Biochemist: The target is a lytic transglycosylase from Gammaproteobacteria: MNKFNYFYCKSWFWSKKRPTEMWSEEQARQAHDECRTYTVLVNDRERPYAVIDVAGSTRFVGVTFLDDLLRESLSYHFKEVELGKLFLSMATHRYFDGDKDQVKLGNSYIFNESGQLIIRKQSFNPQSLAEVNSSTDVSGNYDKYPNFGEYDYLLKVER
The starting minibinder is: MLELLKKGYNYFVDEVPVKKGDGTIYYYFSVIREDDDEYILKIQTWDDDDDVESEFKKLSKEKLIKIIEKILKKSN
All structures and binding effects here are computed, not measured.

What do the binder substitutions Trp46Phe and Phe56Trp do?

Structural biologist: Predicted binding is essentially unchanged, so the starting design remains the parent sequence. Binder Phe46 keeps target Phe13 but loses Ser15. The original Phe56 lies against target Thr37, Asp53, Ala55 and Phe60; tryptophan retains only Phe60. The binder shifts, and new contacts elsewhere may compensate.

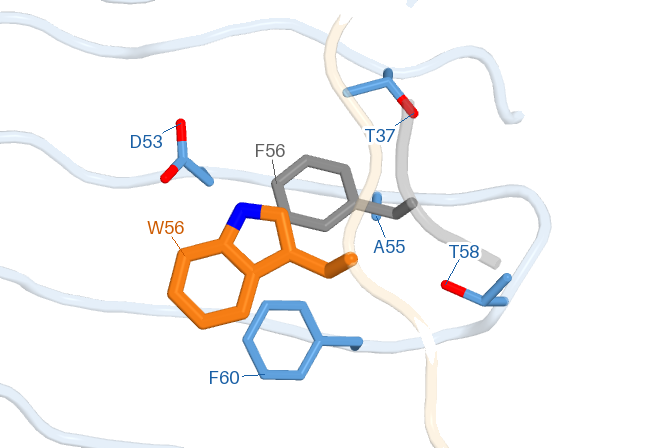
Phe56Trp (old side chain gray, new orange) beside target Thr37, Asp53, Ala55 and Phe60 (blue). Only one of the repeated predictions is pictured each time, with dashes for its possible hydrogen bonds; the text counts only contacts that most of the models share.

Biochemist: And Tyr28Asp with Glu34Ala, in the second strand?

Structural biologist: That variant ranks lower. Position 28 trades packing against target Trp14 for a hydrogen bond to Ser15. Position 34 loses its hydrogen bonds and packing with target His77 and Lys79. Either loss could be responsible.

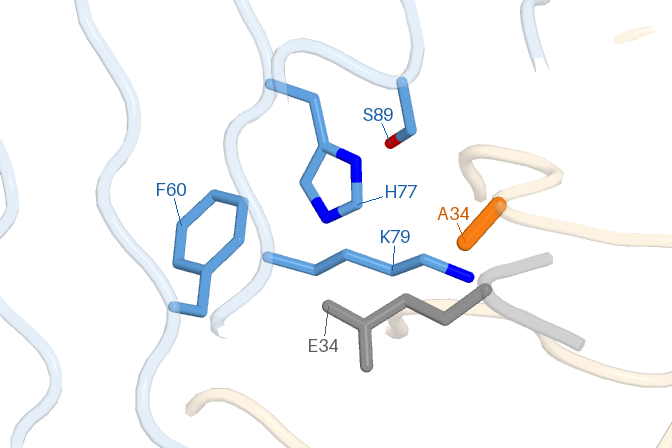
Glu34Ala beside target His77, Lys79 and Ser89.

Biochemist: What about Tyr9His, Ile32Pro, Glu34Arg and Phe56Leu?

Structural biologist: Predicted binding is greatly reduced, and the binder cannot be placed reliably. Proline lacks a backbone NH and might disrupt the strand where Ile32 meets target His77, but no substitution is tested alone.

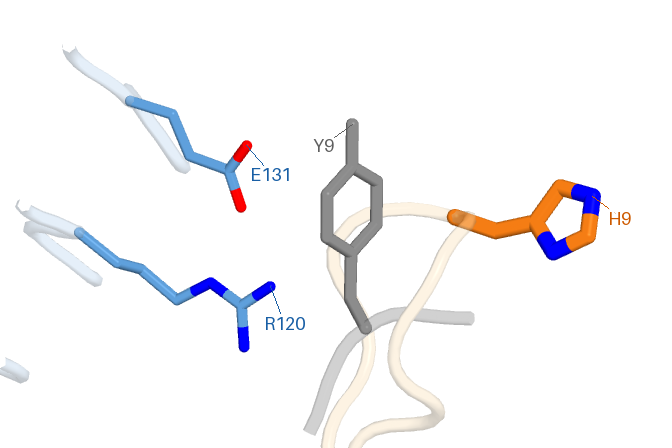
Tyr9His overlaid on the parent's pose, near target Arg120 and Glu131.

Biochemist: How do Tyr28Met and Arg33Pro fare?

Structural biologist: The variant ranks higher and becomes the parent sequence. Methionine preserves packing against target Trp14, while proline brushes target Met90 and Arg120, where arginine had no stable contact. Removing a positive charge near Arg120 might help, though the contacts explain little.

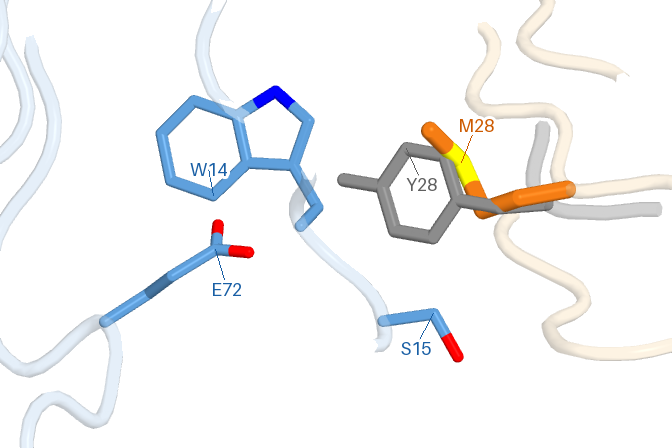
Tyr28Met beside target Trp14, Ser15 and Glu72.

Biochemist: What happens with Tyr9Phe, Pro33Lys, Ile40Val and Gln44Arg?

Structural biologist: They are expected to hurt badly, and no dependable pose emerges. Binder Gln44 hydrogen-bonds to the backbone of target Trp12 and Trp14, an arrangement the longer arginine may not fit. The other substitutions could also contribute.

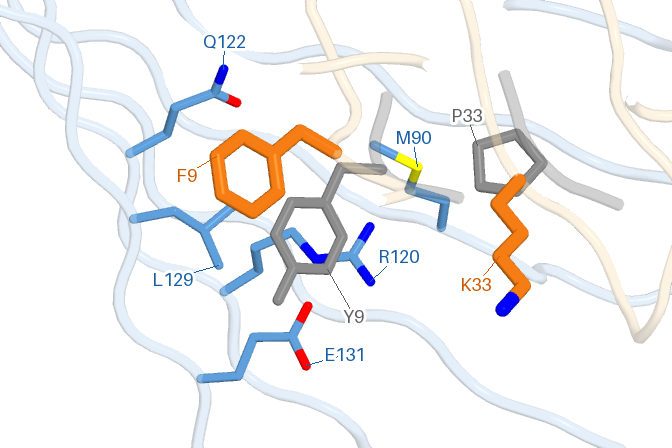
Tyr9Phe and Pro33Lys near target Met90, Arg120, Leu129 and Glu131.

Biochemist: And Asp14Gln, Ile40Leu, Lys42Val and Asp50Trp?

Structural biologist: Predicted binding is reduced. Trp50 rests against target Phe13, Lys16 and Arg18 but cannot form aspartate's salt bridges with the latter two. Binder positions 14, 40 and 42 also lose target Ser15, His77 and Trp14, respectively, so charge may be only part of it.

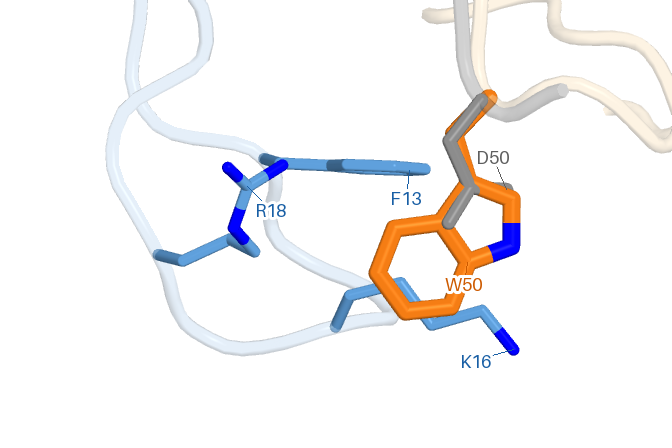
Asp50Trp beside target Phe13, Lys16 and Arg18.

Biochemist: What about Glu34Ala with Phe56Asp?

Structural biologist: This pair ranks lower. Ala34 keeps only the backbone hydrogen bond to target Lys79. Asp56 gives up the ring's packing and brings a negative charge near target Asp53, probably an unfavorable combination.

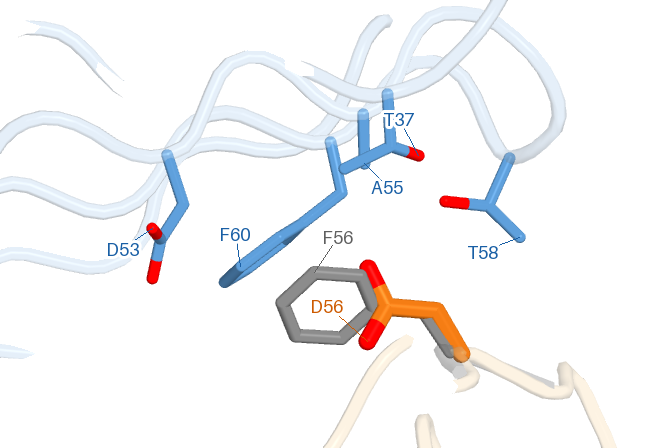
Phe56Asp near target Asp53, Ala55, Thr58 and Phe60.

Biochemist: How do Asp35Glu and Ser54His compare?

Structural biologist: They are expected to hurt. Glu35 preserves the salt bridge with target Lys79, whereas His54 replaces a hydrogen bond to target Ser11 with packing. The bulkier ring may fit less well than serine's small hydroxyl.

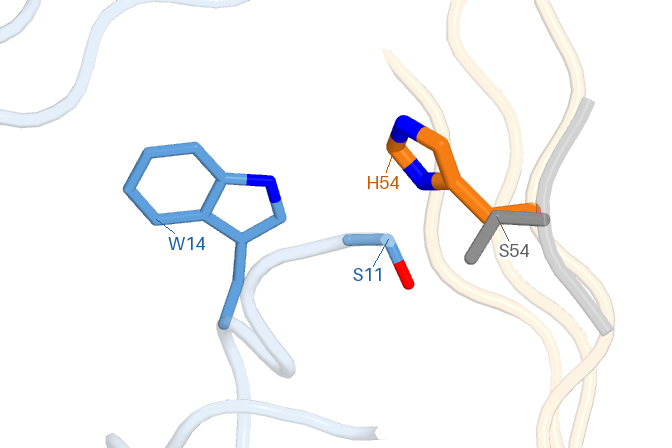
Ser54His beside target Ser11 and Trp14.

Biochemist: And Phe56Ile with Lys74Glu?

Structural biologist: The ranking is about the same, so the parent sequence stays. Isoleucine loses target Thr37 but still covers Asp53, Ala55 and Phe60, suggesting that an aromatic ring is dispensable here. Binder position 74, in the second helix, has no lasting target contact either way.

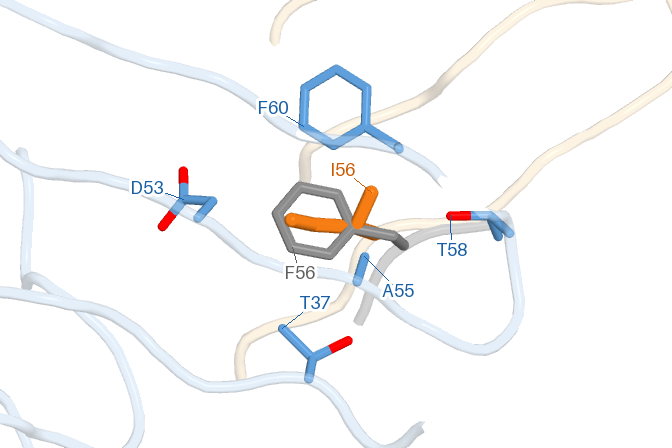
Phe56Ile beside target Thr37, Asp53, Ala55 and Phe60.

Biochemist: What do Met28Phe, Ile40Val, Lys42Leu and Lys57Met do?

Structural biologist: They leave predicted binding roughly unchanged and are not kept. Phe28 still meets target Trp14, and Val40 still meets target Phe60 and His77, so these hydrophobic replacements seem adequate. Leu42 loosens its contact with Trp14, and position 57 continues to graze target Thr58.

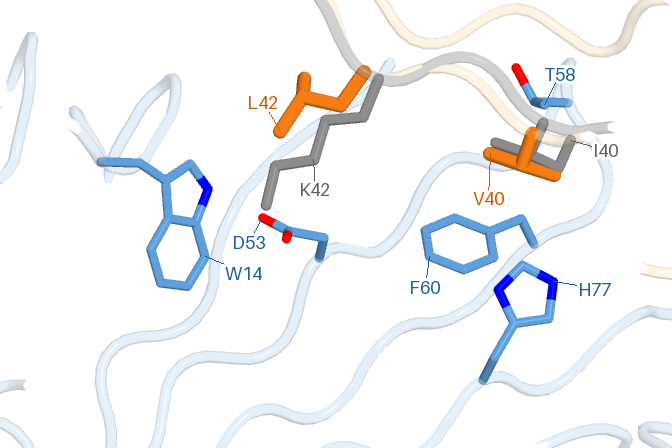
Ile40Val and Lys42Leu near target Trp14, Phe60 and His77.

Biochemist: What about Ile32Val, Asp35Gln, Lys42Arg and Lys58Asn?

Structural biologist: That variant ranks far lower. Neutral glutamine cannot reproduce Asp35's salt bridge with target Lys79, and the other positions normally contact target His77, Met90, Trp14 and Thr58. Without a trustworthy pose, the cause remains unclear.

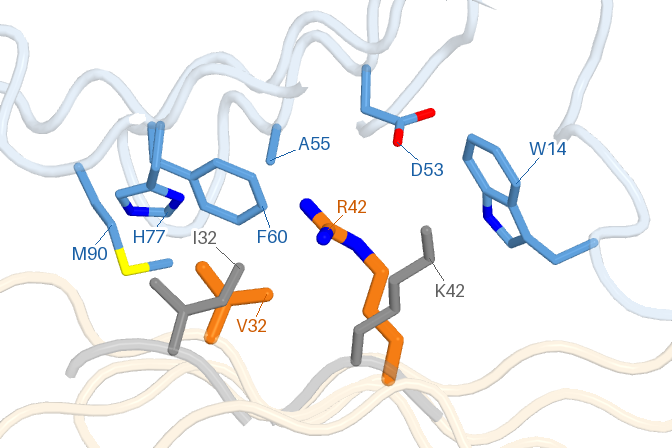
Lys42Arg and Ile32Val overlaid on the parent's pose, near target Trp14, Asp53, His77 and Met90.

Biochemist: And Tyr9Leu with Pro33Leu?

Structural biologist: Predicted binding is reduced. In the binder's loop, Leu9 keeps target Arg120 and Leu129 but exchanges Glu131 for Gln122, while Leu33 reaches target Ile110. Losing the broad aromatic ring or proline's rigidity may outweigh the new packing.

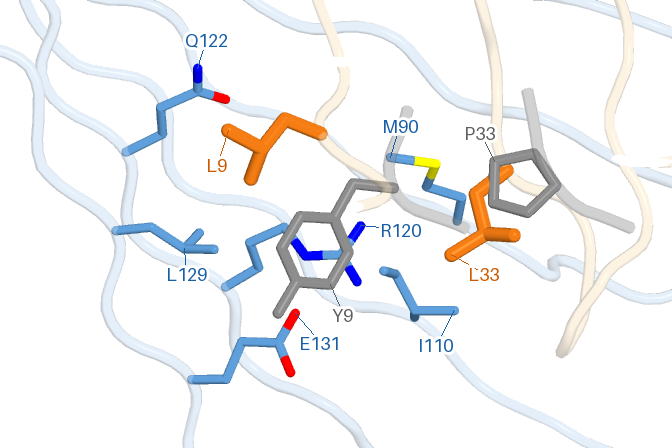
Tyr9Leu and Pro33Leu near target Ile110, Arg120, Gln122, Leu129 and Glu131.

Biochemist: How do Asp14Glu, Glu15Thr, Asp50Glu and Lys58Glu fare?

Structural biologist: Together they are expected to hurt. Glu50 retains the salt bridges with target Lys16 and Arg18, so the cost may lie elsewhere: Glu14 loses the hydrogen bond to target Ser15, and Glu58 cannot donate lysine's to the target Thr58 backbone.

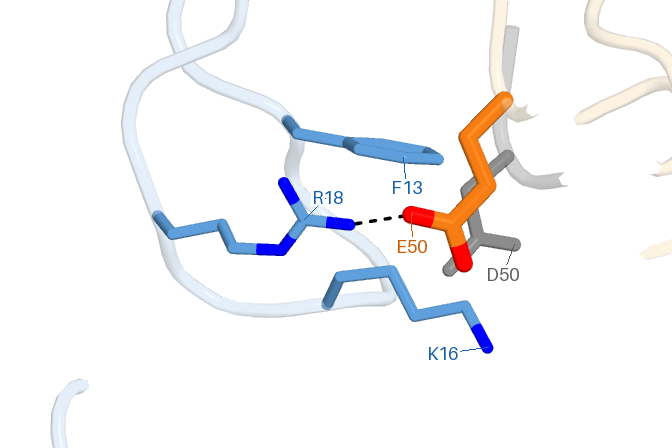
Asp50Glu beside target Phe13, Lys16 and Arg18.

Biochemist: What about Gly8Glu, Glu15Leu, Ile32Met and Glu34Asp?

Structural biologist: The variant ranks lower, although Met32 adds contact with target Phe60. Asp34 keeps the backbone bond to target Lys79 but loses target His77, perhaps because it is too short. Binder positions 8 and 15 make little contact before or after.

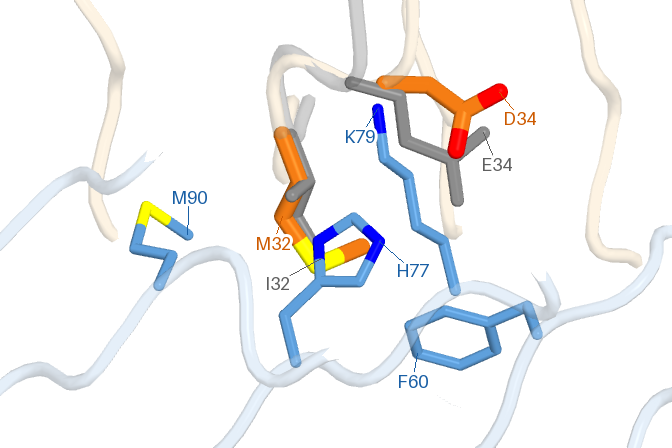
Glu34Asp and Ile32Met near target Phe60, His77, Lys79 and Met90.

Biochemist: And Tyr9Trp, Phe12Thr, Met28Tyr and Glu34Gln?

Structural biologist: Predicted binding is improved, making this the parent sequence. The larger Trp9 adds target Gln122 to Arg120, Leu129 and Glu131. Tyr28 keeps target Trp14 and hydrogen-bonds to Glu72. Gln34 still lies along target Lys79 but now bonds to the Phe78 backbone instead of His77 and Lys79. Thr12 only skims target Arg94. No substitution can take sole credit.

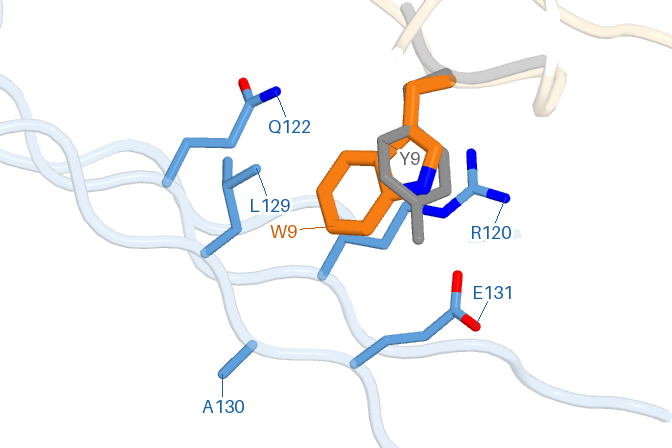
Tyr9Trp beside target Arg120, Gln122, Leu129 and Glu131.

Biochemist: What happens with Phe56Ile and Lys57Leu?

Structural biologist: The variant ranks about level, and the parent sequence stays. Ile56 again holds target Asp53, Ala55 and Phe60 without Thr37. Leu57, like lysine, hardly reaches target Thr58.

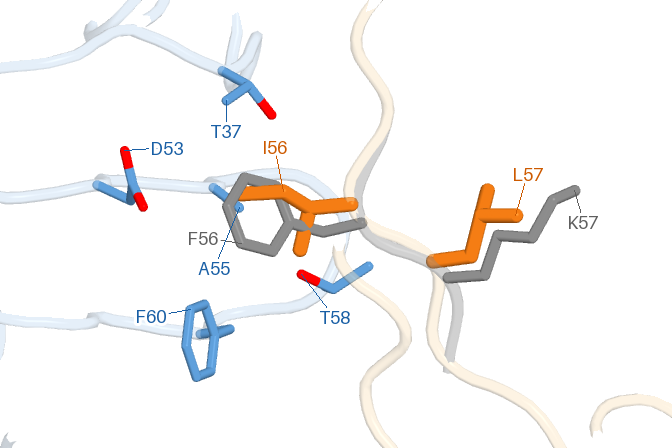
Phe56Ile and Lys57Leu near target Asp53, Ala55, Thr58 and Phe60.

Biochemist: And Glu15Asn with Phe56Ile?

Structural biologist: Predicted binding is practically unchanged, so neither is adopted. Position 15 remains at the fringe, near target Ser15, and isoleucine again preserves most of phenylalanine's packing.

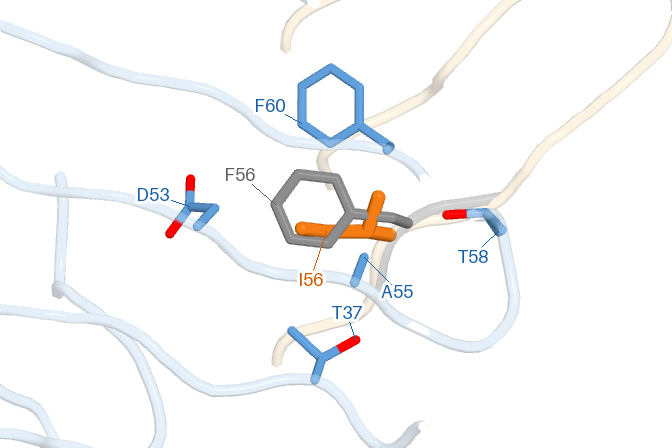
Phe56Ile near target Thr37, Asp53, Ala55 and Phe60.

Biochemist: Which design ranks highest overall?

Structural biologist: The one carrying Tyr9Trp, Phe12Thr, Arg33Pro and Glu34Gln, with Tyr28 restored. It ranks far above the start and has a confidently predicted interface: MLELLKKGWNYTVDEVPVKKGDGTIYYYFSVIPQDDDEYILKIQTWDDDDDVESEFKKLSKEKLIKIIEKILKKSN

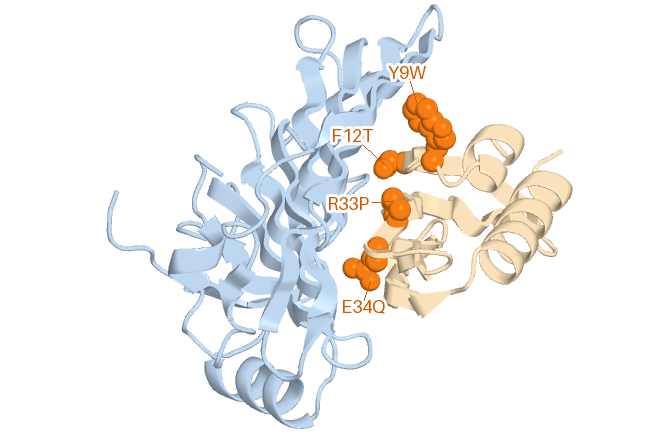
The final complex, with the target pale blue, the binder pale orange and side chains differing from the start as orange spheres.

Biochemist: What does this target want from a binder?

Structural biologist: The predictions favor broad hydrophobic packing: tryptophan at binder position 9 against target Arg120 and Leu129, an aromatic residue or methionine at 28 against target Trp14, and Trp46 and Val52 against target Phe13. Binder Ile32, Ile40 and either phenylalanine or isoleucine at 56 gather around target Phe60, with Pro33 against target Met90.

They also favor matched polar groups: acids at binder 35 and 38 for target Lys79, and at 50 for target Lys16 and Arg18. Binder Gln34, Gln44 and Lys58 bond to the target's backbone, while Asp14 and Ser54 bond to its serines.

The predictions argue against aspartate at binder 28 or 56, short side chains at 34, added bulk at 54 and removing the charge at 50. Each preference is an inference, since the substitutions always come in combinations.